# A minibinder at the surface of the flavin reductase RutF

The target is the NADH-FMN oxidoreductase RutF from Micrococcales: MNSMQPDLDAFKAAFRRHAAGVAVITARDTAGVPVGFTATSLASLAAVPPLATFNMAKSASSWPAIASTERVAIHMLGARNRRLAEIMSGDHAARFIGDHWHEGESGLPILDGVTTWMTGRIIERLSVHNSAVVVVQIEGGEIGPDDEPLIYHERRYVRPGDIA

The starting design is a helical minibinder of 67 residues: NSEYKEYMELLYEEFEEYLKEKGLSIESLKSEEDLFKNLDEFEEDSIGFGIDKDSFKELKEVFKKLR

Structure prediction before any mutation:
């Protein structure tokens, strides 16, 4: 029987209570094969130039593609897009089998029906232990159908509720 | 197949470190039930960083073969 570590306990407790928007990052590997994964770490970094960040484990099957690609697409998921979040965190070989995506004008895989998506160029990959912070300079994007945001909170996908 | 081996090796190492932070090790978790409970907790604590759910299934199969 070993005691719990205070730093790990604090980390887990805090991030379980922290609500996060749900995004999907897509790209192509060097052979042109589409890759993608669900991320809860997307953040804006700056407006001028327009910069965003996301965090990624190097133990992700998509990491070799993200480590080598010049450009990515970033998708903000709405409440109706829960299935896309589940697909892009599931069996990596099955993620792009089906009608839920198309090739965008940029050549990047674009997921259908999301509330908005952006494309951009990776300008920095900061490796920290077995993880990386990836910085993207945004080059364009498109507004999609209106929806409530998809939220990850308490290890569940939820939508926002009203505050009276 | 070297890409599969590399990221699965990293996942295995991350799980070992996760256990170590809890004062545990794969060796100290004698029952398959206890080992899989801890692996499931690790998976839940790792969501949103791009780690694949099928990788955790594969890791369970690795542990079944070693036990």
């Amino acid at each position: 029987m070993n005691s719990m570590q205070p730093d790990l306990d604090a980390f887990k407790a805090a991030f379980r209570r922290h609500a996060a928007g749900v995004a999907v990052i897509t790209a192509r590997d060097t052979a042109g094969v589409p890759v993608g994964f669900t991320a809860t770490s997307l953040a804006s970094l700056a407006a001028v130039p327009p910069l965003a960040t996301f965090n990624m484990a190097k133990s992700a099957s998509s990491w070799p593609a993200i480590a080598s690609t010049e450009r990515v697409a970033i998708h903000m998921l709405g409440a109706r897009n829960r299935r896309l979040a589940e697909i892009m965190s599931g069996d990596h070989a099955a993620r792009f089998i089906g009608d839920h995506w198309h090739e965008g004008e940029s050549g990047l895989p674009i997921l259908d029906g999301v509330t908005t998506w952006m494309t951009g160029r990776i300008i920095e990959r900061l490796s920290v232990h077995n993880s990386a912070v990836v910085v993207v300079q945004i080059e364009g994007g498109e507004i999609g159908p209106d929806d409530e945001p998809l939220i990850y909170h308490e290890r569940r996908y939820v939508r926002p509720g009203d505050i009276a | 197949n070297s890409e599969y081996k590399e990221y699965m090796e990293l996942l295995y190492e991350e799980f070992e470190e996760y256990l170590k932070e809890k004062g545990l090790s794969i060796e100290s978790l004698k029952s398959e039930e206890d080992l899989f409970k801890n692996l499931d907790e690790f998976e839940e604590d790792s969501i949103g960083f791009g780690i694949d759910k099928d990788s955790f299934k594969e890791l369970k199969e690795v542990f079944k073969k070693l036990r």

All structures and outcomes here come from computation, not measurement.

The site includes a target helix bearing nonpolar L8, F11 and F15 beside basic K12 and R16, with target T40, Y152 and R155 nearby. The binder's second helix lies against this region. Its first helix meets the target loop from K58 to S61, and the start of its third meets the polar target stretch from S89 to R95.

Every swap is in the binder, and target residues are always identified as such. Each candidate is made from the running best, initially the starting design, and only an improvement is carried forward.

## The flanking helices and the approach to target Y152

The first candidate, K22->H + D54->Q, is predicted to bind more loosely than the running best. H22 packs against target L8 and hydrogen-bonds to target K12, where the lysine makes only glancing contacts. Q54 removes a negative charge beside target D91 but gives up the aspartate's hydrogen bond to target H92. D52 picks up a bond to that histidine while losing some contact with target S61. Either swap could be responsible.

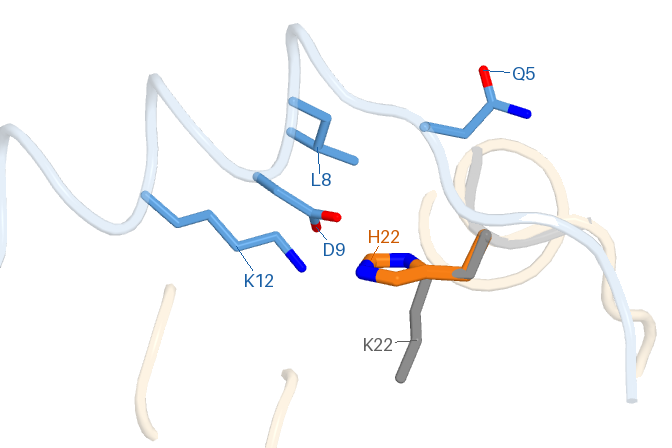
K22->H near target L8 and K12, with the old side chain gray, the new one orange and target residues blue. Throughout, dashed lines are the polar contacts of just the one model drawn; some don't hold up in repeat predictions, and the text doesn't count them.

With Y7->F + L10->V + E44->D, predicted affinity appears lower than that of the running best. Both first-helix side chains shrink: F7 loses target S59, and V10 loses target K58. D44 adds a salt bridge to target R155, but the backbone hydrogen bond between G48 and target T40 disappears. The lost contacts may outweigh the new charge pair.

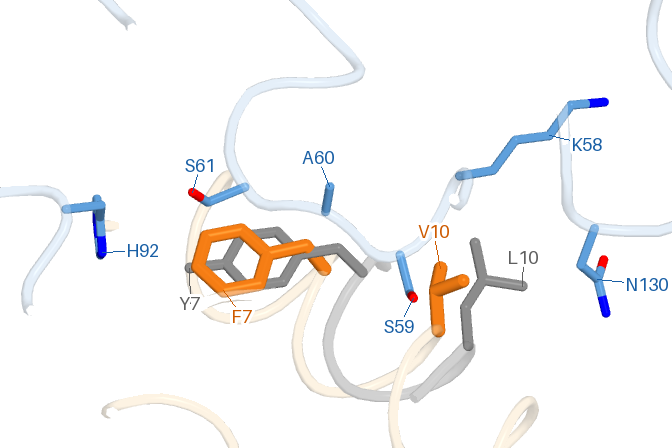
Y7->F + L10->V beside target K58, S59 and S61.

E14->V + E21->F + F49->W leaves modelled target engagement comparable to the running best, and is set aside. V14 trades a hydrogen bond to target S59 for packing against target N130. F21 removes a like charge near target D7 but only grazes target L8. W49 keeps the backbone bond to target A57 and reaches target F11. Gains and losses may cancel.

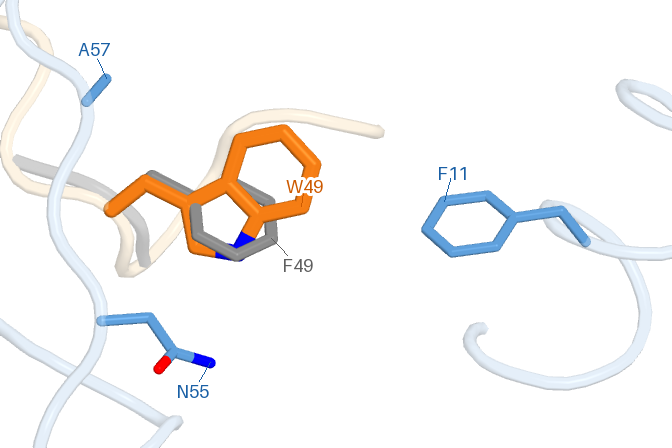
F49->W with target F11, N55 and A57.

In the I47->S candidate, the binder's computed hold on the target is about the same. Isoleucine rests against target Y152, whereas serine hydrogen-bonds to it, so a small polar contact can apparently stand in for a nonpolar one here. The starting design remains the running best.

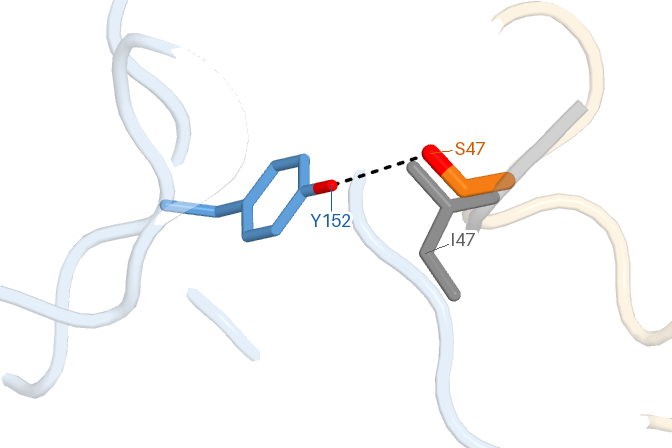
I47->S beside target Y152.

## The end of the second helix and the turn beyond it

L10->I + G48->L + D54->S is predicted to bind more tightly, and becomes the running best. The binder shifts on the target. In place of glycine's backbone bond to target T40, L48 packs against target F15, R16 and Y152, whose rings and long aliphatic stem suit a leucine. I10 retains target K58 and S59 and adds target N130. S54 removes the like charge beside target D91 and hydrogen-bonds to the backbone of target H92 as well as its side chain. Each change is plausible, but this candidate cannot divide the credit.

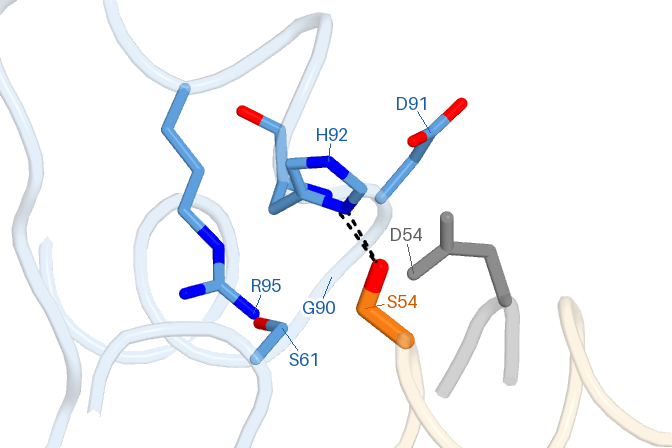
D54->S among target D91, H92 and R95.

For I47->Y, computed affinity seems lower than that of the new running best. Isoleucine now touches target T40 and Y152, while tyrosine keeps only the latter. The binder moves, and D45 loses its packing against target R16. Since serine is tolerated in the earlier pose, the ring's bulk is a likelier problem than its hydroxyl.

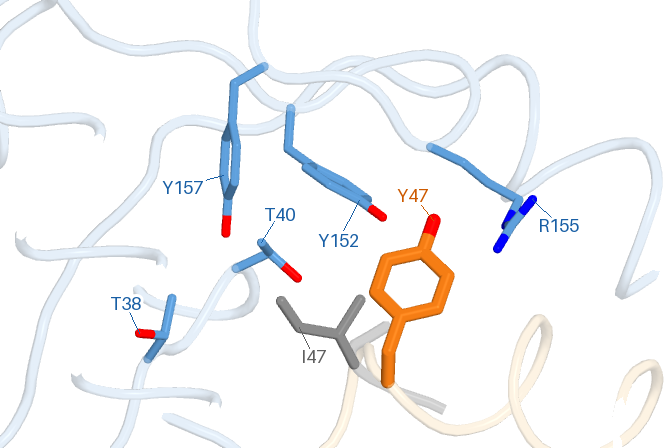
I47->Y with target T38, T40, Y152 and Y157.

I47->Y + F49->L greatly reduces predicted engagement. Y47 again loses target T40, although it finds a hydrogen bond to target Y157. In the running best, F49 lies against target F11, K12 and F15; L49 gives up that packing and makes a backbone bond to target A57. The drop exceeds that for I47->Y alone, suggesting that the phenylalanine ring matters, at least alongside Y47.

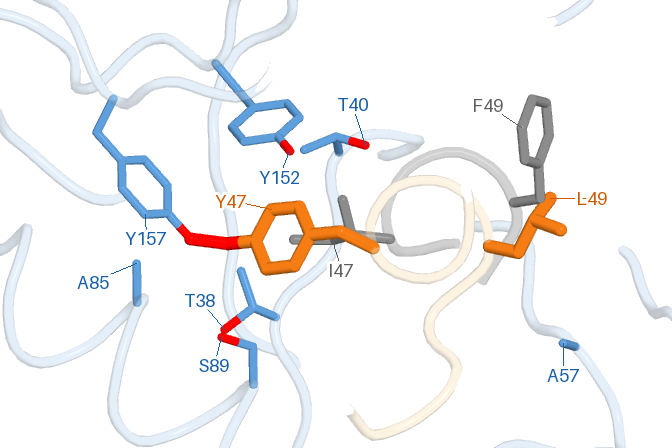
I47->Y + F49->L near target T40, A57, Y152 and Y157.

In the F42->Y + I51->G candidate, the modelled hold is stronger, and both swaps enter the running best. F42 only brushes target K12, whereas Y42 hydrogen-bonds to it through the binder's backbone, not the new hydroxyl. G51 surrenders most of isoleucine's contact with target A57, while neighboring D52 gains packing against target A60 and a bond to the backbone of target S61. Glycine may let the turn settle closer, although neither swap is tested alone.

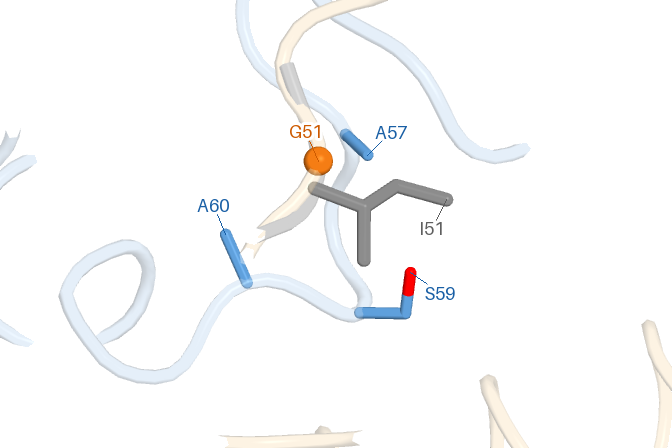
I51->G beside target A57, S59 and A60.

## The target's serine loop

Y7->R is expected to bind more tightly than the running best, and is carried forward. Arginine preserves tyrosine's packing against target S59, A60, S61 and P64, and adds hydrogen bonds to the backbone of target S59 and A60. Its long stem can lie along a loop while its tip donates to exposed carbonyls. This probably explains the gain, which comes even though E14 loses its bonds to target S59 and N130.

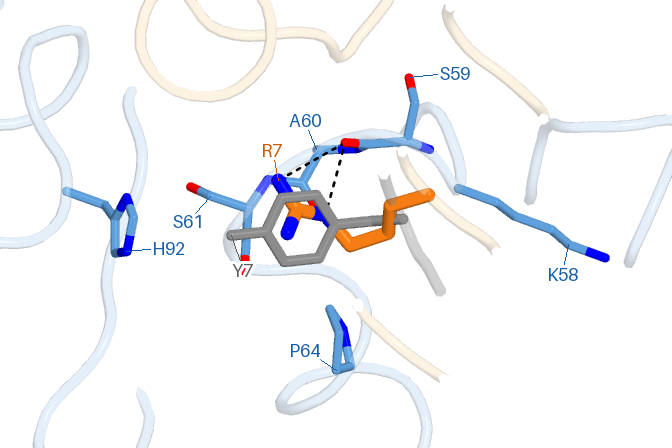
Y7->R along target S59, A60, S61 and P64.

## The aromatic patch and its surroundings

With L48->G, predicted affinity appears far lower than that of the running best. The packing against target F15, R16 and Y152 vanishes, leaving glycine in faint contact with target T40. Y42 also loses its bond to target K12, and D45 its packing against target R16. This lone swap marks L48 as a major contributor, probably both covering the patch and steadying the helix.

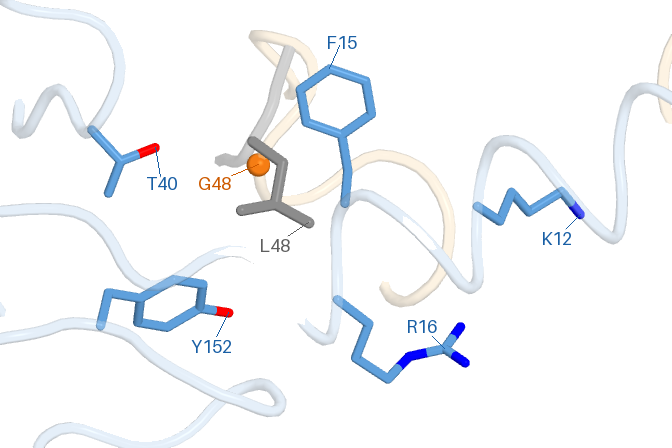
L48->G with target F15, R16, T40 and Y152.

The computed effect of F49->L + G51->I is reduced engagement. L49 still reaches target F11 but loses target K12 and F15, as might happen when a broad ring gives way to a shorter, branched side chain. I51 regains packing against target A57, yet may restrict the turn. The cost of each is not separated.

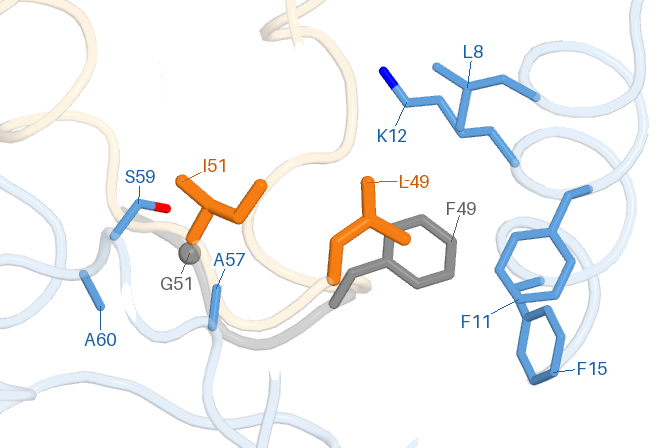
F49->L + G51->I near target F11, K12, F15 and A57.

In L48->G + S54->D, the predicted hold is much weaker. G48 again vacates the aromatic patch. D54 keeps a hydrogen bond to the side chain of target H92, but loses the bond to its backbone and returns a negative charge beside target D91. Because removing the leucine is already so costly, the aspartate's share is uncertain.

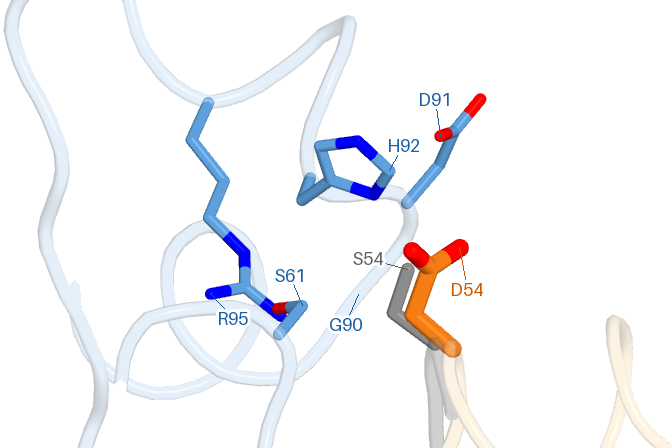
S54->D among target S61, D91 and H92.

E14->Q + L48->G is predicted to bind far more loosely than the running best. Q14 hydrogen-bonds to target S59 and the backbone of target N130, residues the glutamate scarcely reaches. The binder shifts, and G48 recovers its backbone bond to target T40. These polar gains apparently cannot replace the leucine's packing.

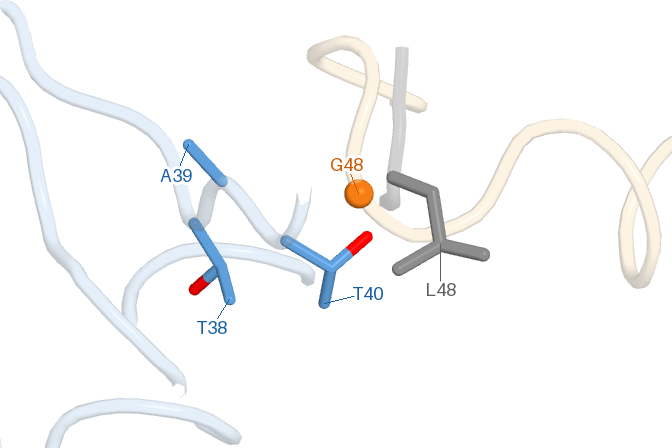
L48->G near target T38, A39 and T40, with the old binder laid onto the new pose.

For I47->Y + L48->G + F49->L, modelled affinity seems far lower. Y47 bonds to target Y157 but abandons isoleucine's contacts with target T38 and T40. G48 loses the leucine's packing, and L49 retains only target F11. The backbone bond between G50 and target A57 also goes, so the disruption extends into the turn.

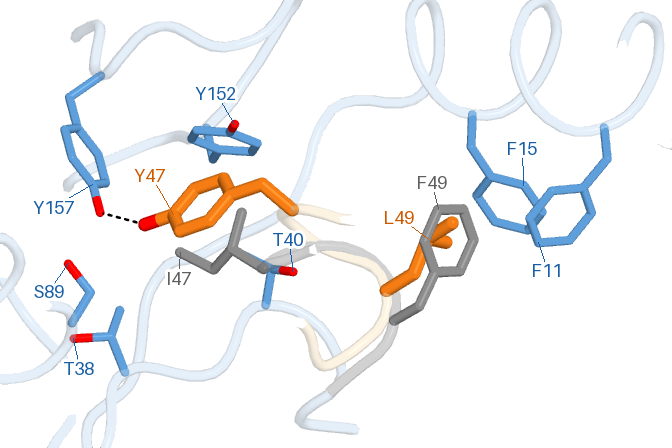
I47->Y + F49->L with target F11, F15, T40, Y152 and Y157.

## The polar rim and the adjoining helix

E3->Q + R7->Y + S54->K reduces predicted engagement relative to the running best. Q3 lets go of target P64. Y7 packs along the target's serine loop without arginine's hydrogen bonds, consistent with the earlier comparison of these residues. Lysine might seem a natural partner for target D91, yet K54 leaves target D91 and H92 and rests against target S61. An opposite charge nearby does not guarantee a salt bridge.

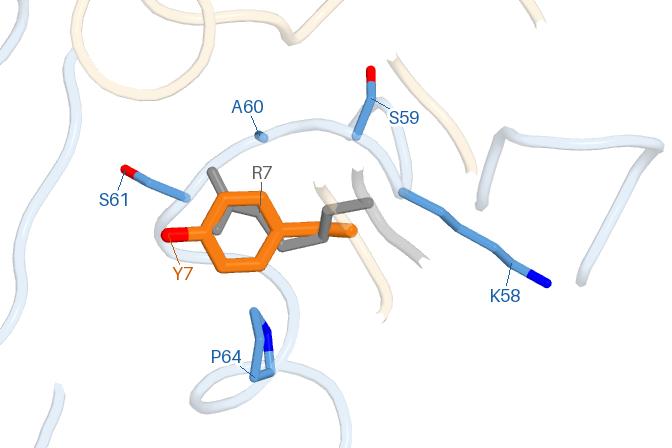
R7->Y along target S59, A60, S61 and P64.

In the D52->N candidate, the computed hold is weaker. Aspartate forms a salt bridge with target R95 and a hydrogen bond to target S61, while asparagine makes only a hydrogen bond to target R95. The side chains are almost the same size, so the loss probably reflects the carboxylate's charge and its strength as an acceptor.

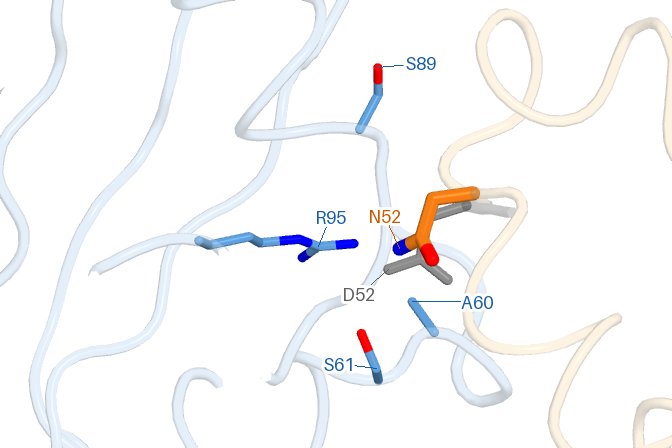
D52->N beside target S61 and R95.

S55->G is expected to bind more loosely than the running best. Serine hydrogen-bonds to the backbone of target S59 and S61, and glycine makes no lasting contact. The missing hydroxyl is the simplest explanation, although glycine may also destabilize the third helix.

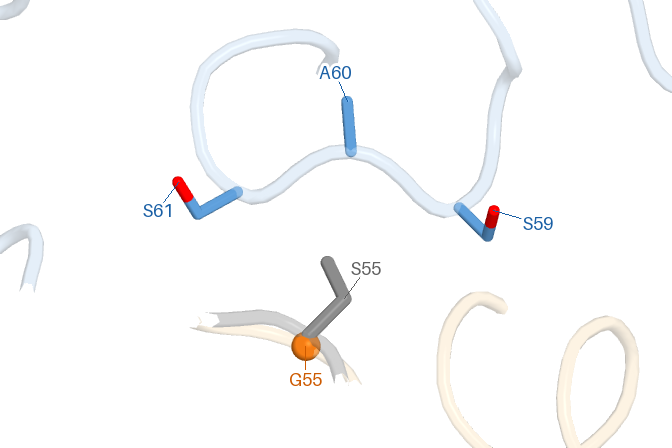
S55->G next to target S59, A60 and S61.

With I47->Y + F49->L + G51->I, predicted affinity appears much lower. Y47 reaches target S89 and Y157 at the expense of target T38 and T40. L49 and I51 both contact target A57, but phenylalanine's packing against target F11, K12 and F15 is gone, and R7 loses target A60. New salt bridges from E41 and D45 to target K12 apparently do not compensate.

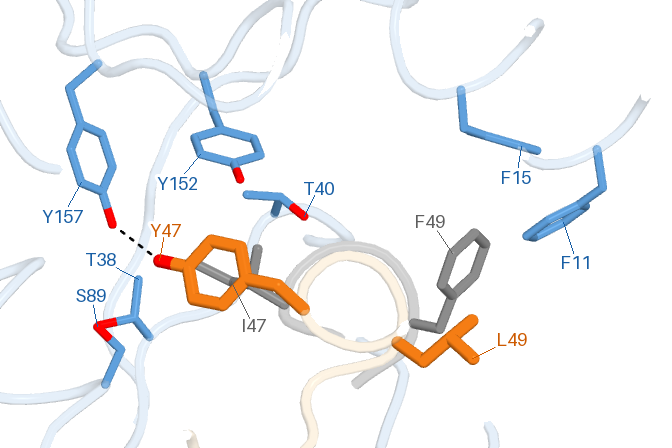
I47->Y + F49->L among target F11, F15, S89, Y152 and Y157.

## The whole interface

The best design carries Y7->R + L10->I + F42->Y + G48->L + I51->G + D54->S. It is predicted to bind far better than the starting design, and its interface is modelled with confidence.

Its sequence is: NSEYKERMEILYEEFEEYLKEKGLSIESLKSEEDLFKNLDEYEEDSILFGGDKSSFKELKEVFKKLR

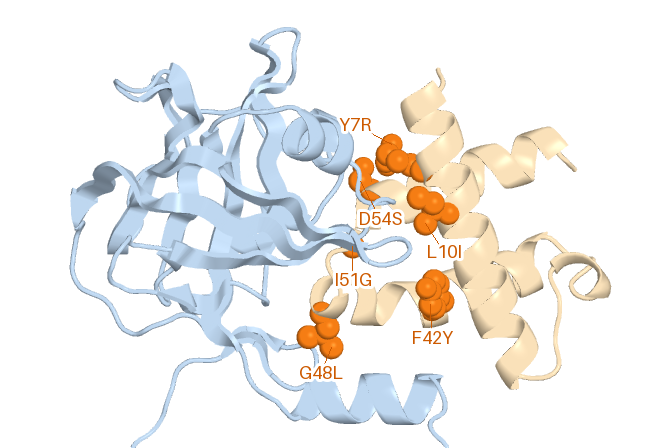
The final complex, with the target pale blue, the binder pale orange and side chains that differ from the start as orange spheres.

The predictions favor a nonpolar core at the end of the binder's second helix. Leucine at 48, against target F15, R16 and Y152, has the clearest support. Position 49 appears to prefer an aromatic ring facing target F11 and F15. Position 47 suits isoleucine, with serine tolerated in the starting pose.

Around that core, they favor polar side chains with well-placed partners: arginine at 7 and serine at 55 for the backbone of the target's serine loop, and aspartate at 52 for target R95. A small, neutral hydrogen-bonding residue at 54 seems to suit target D91 and H92, although S54, like I10, Y42 and G51, is supported only in combination with other swaps.

The predictions disfavor glycine at 48 or 55, tyrosine at 47, leucine at 49 and loss of the charge at 52. Where the nonpolar core is stripped back, added hydrogen bonds and salt bridges elsewhere do not restore predicted binding.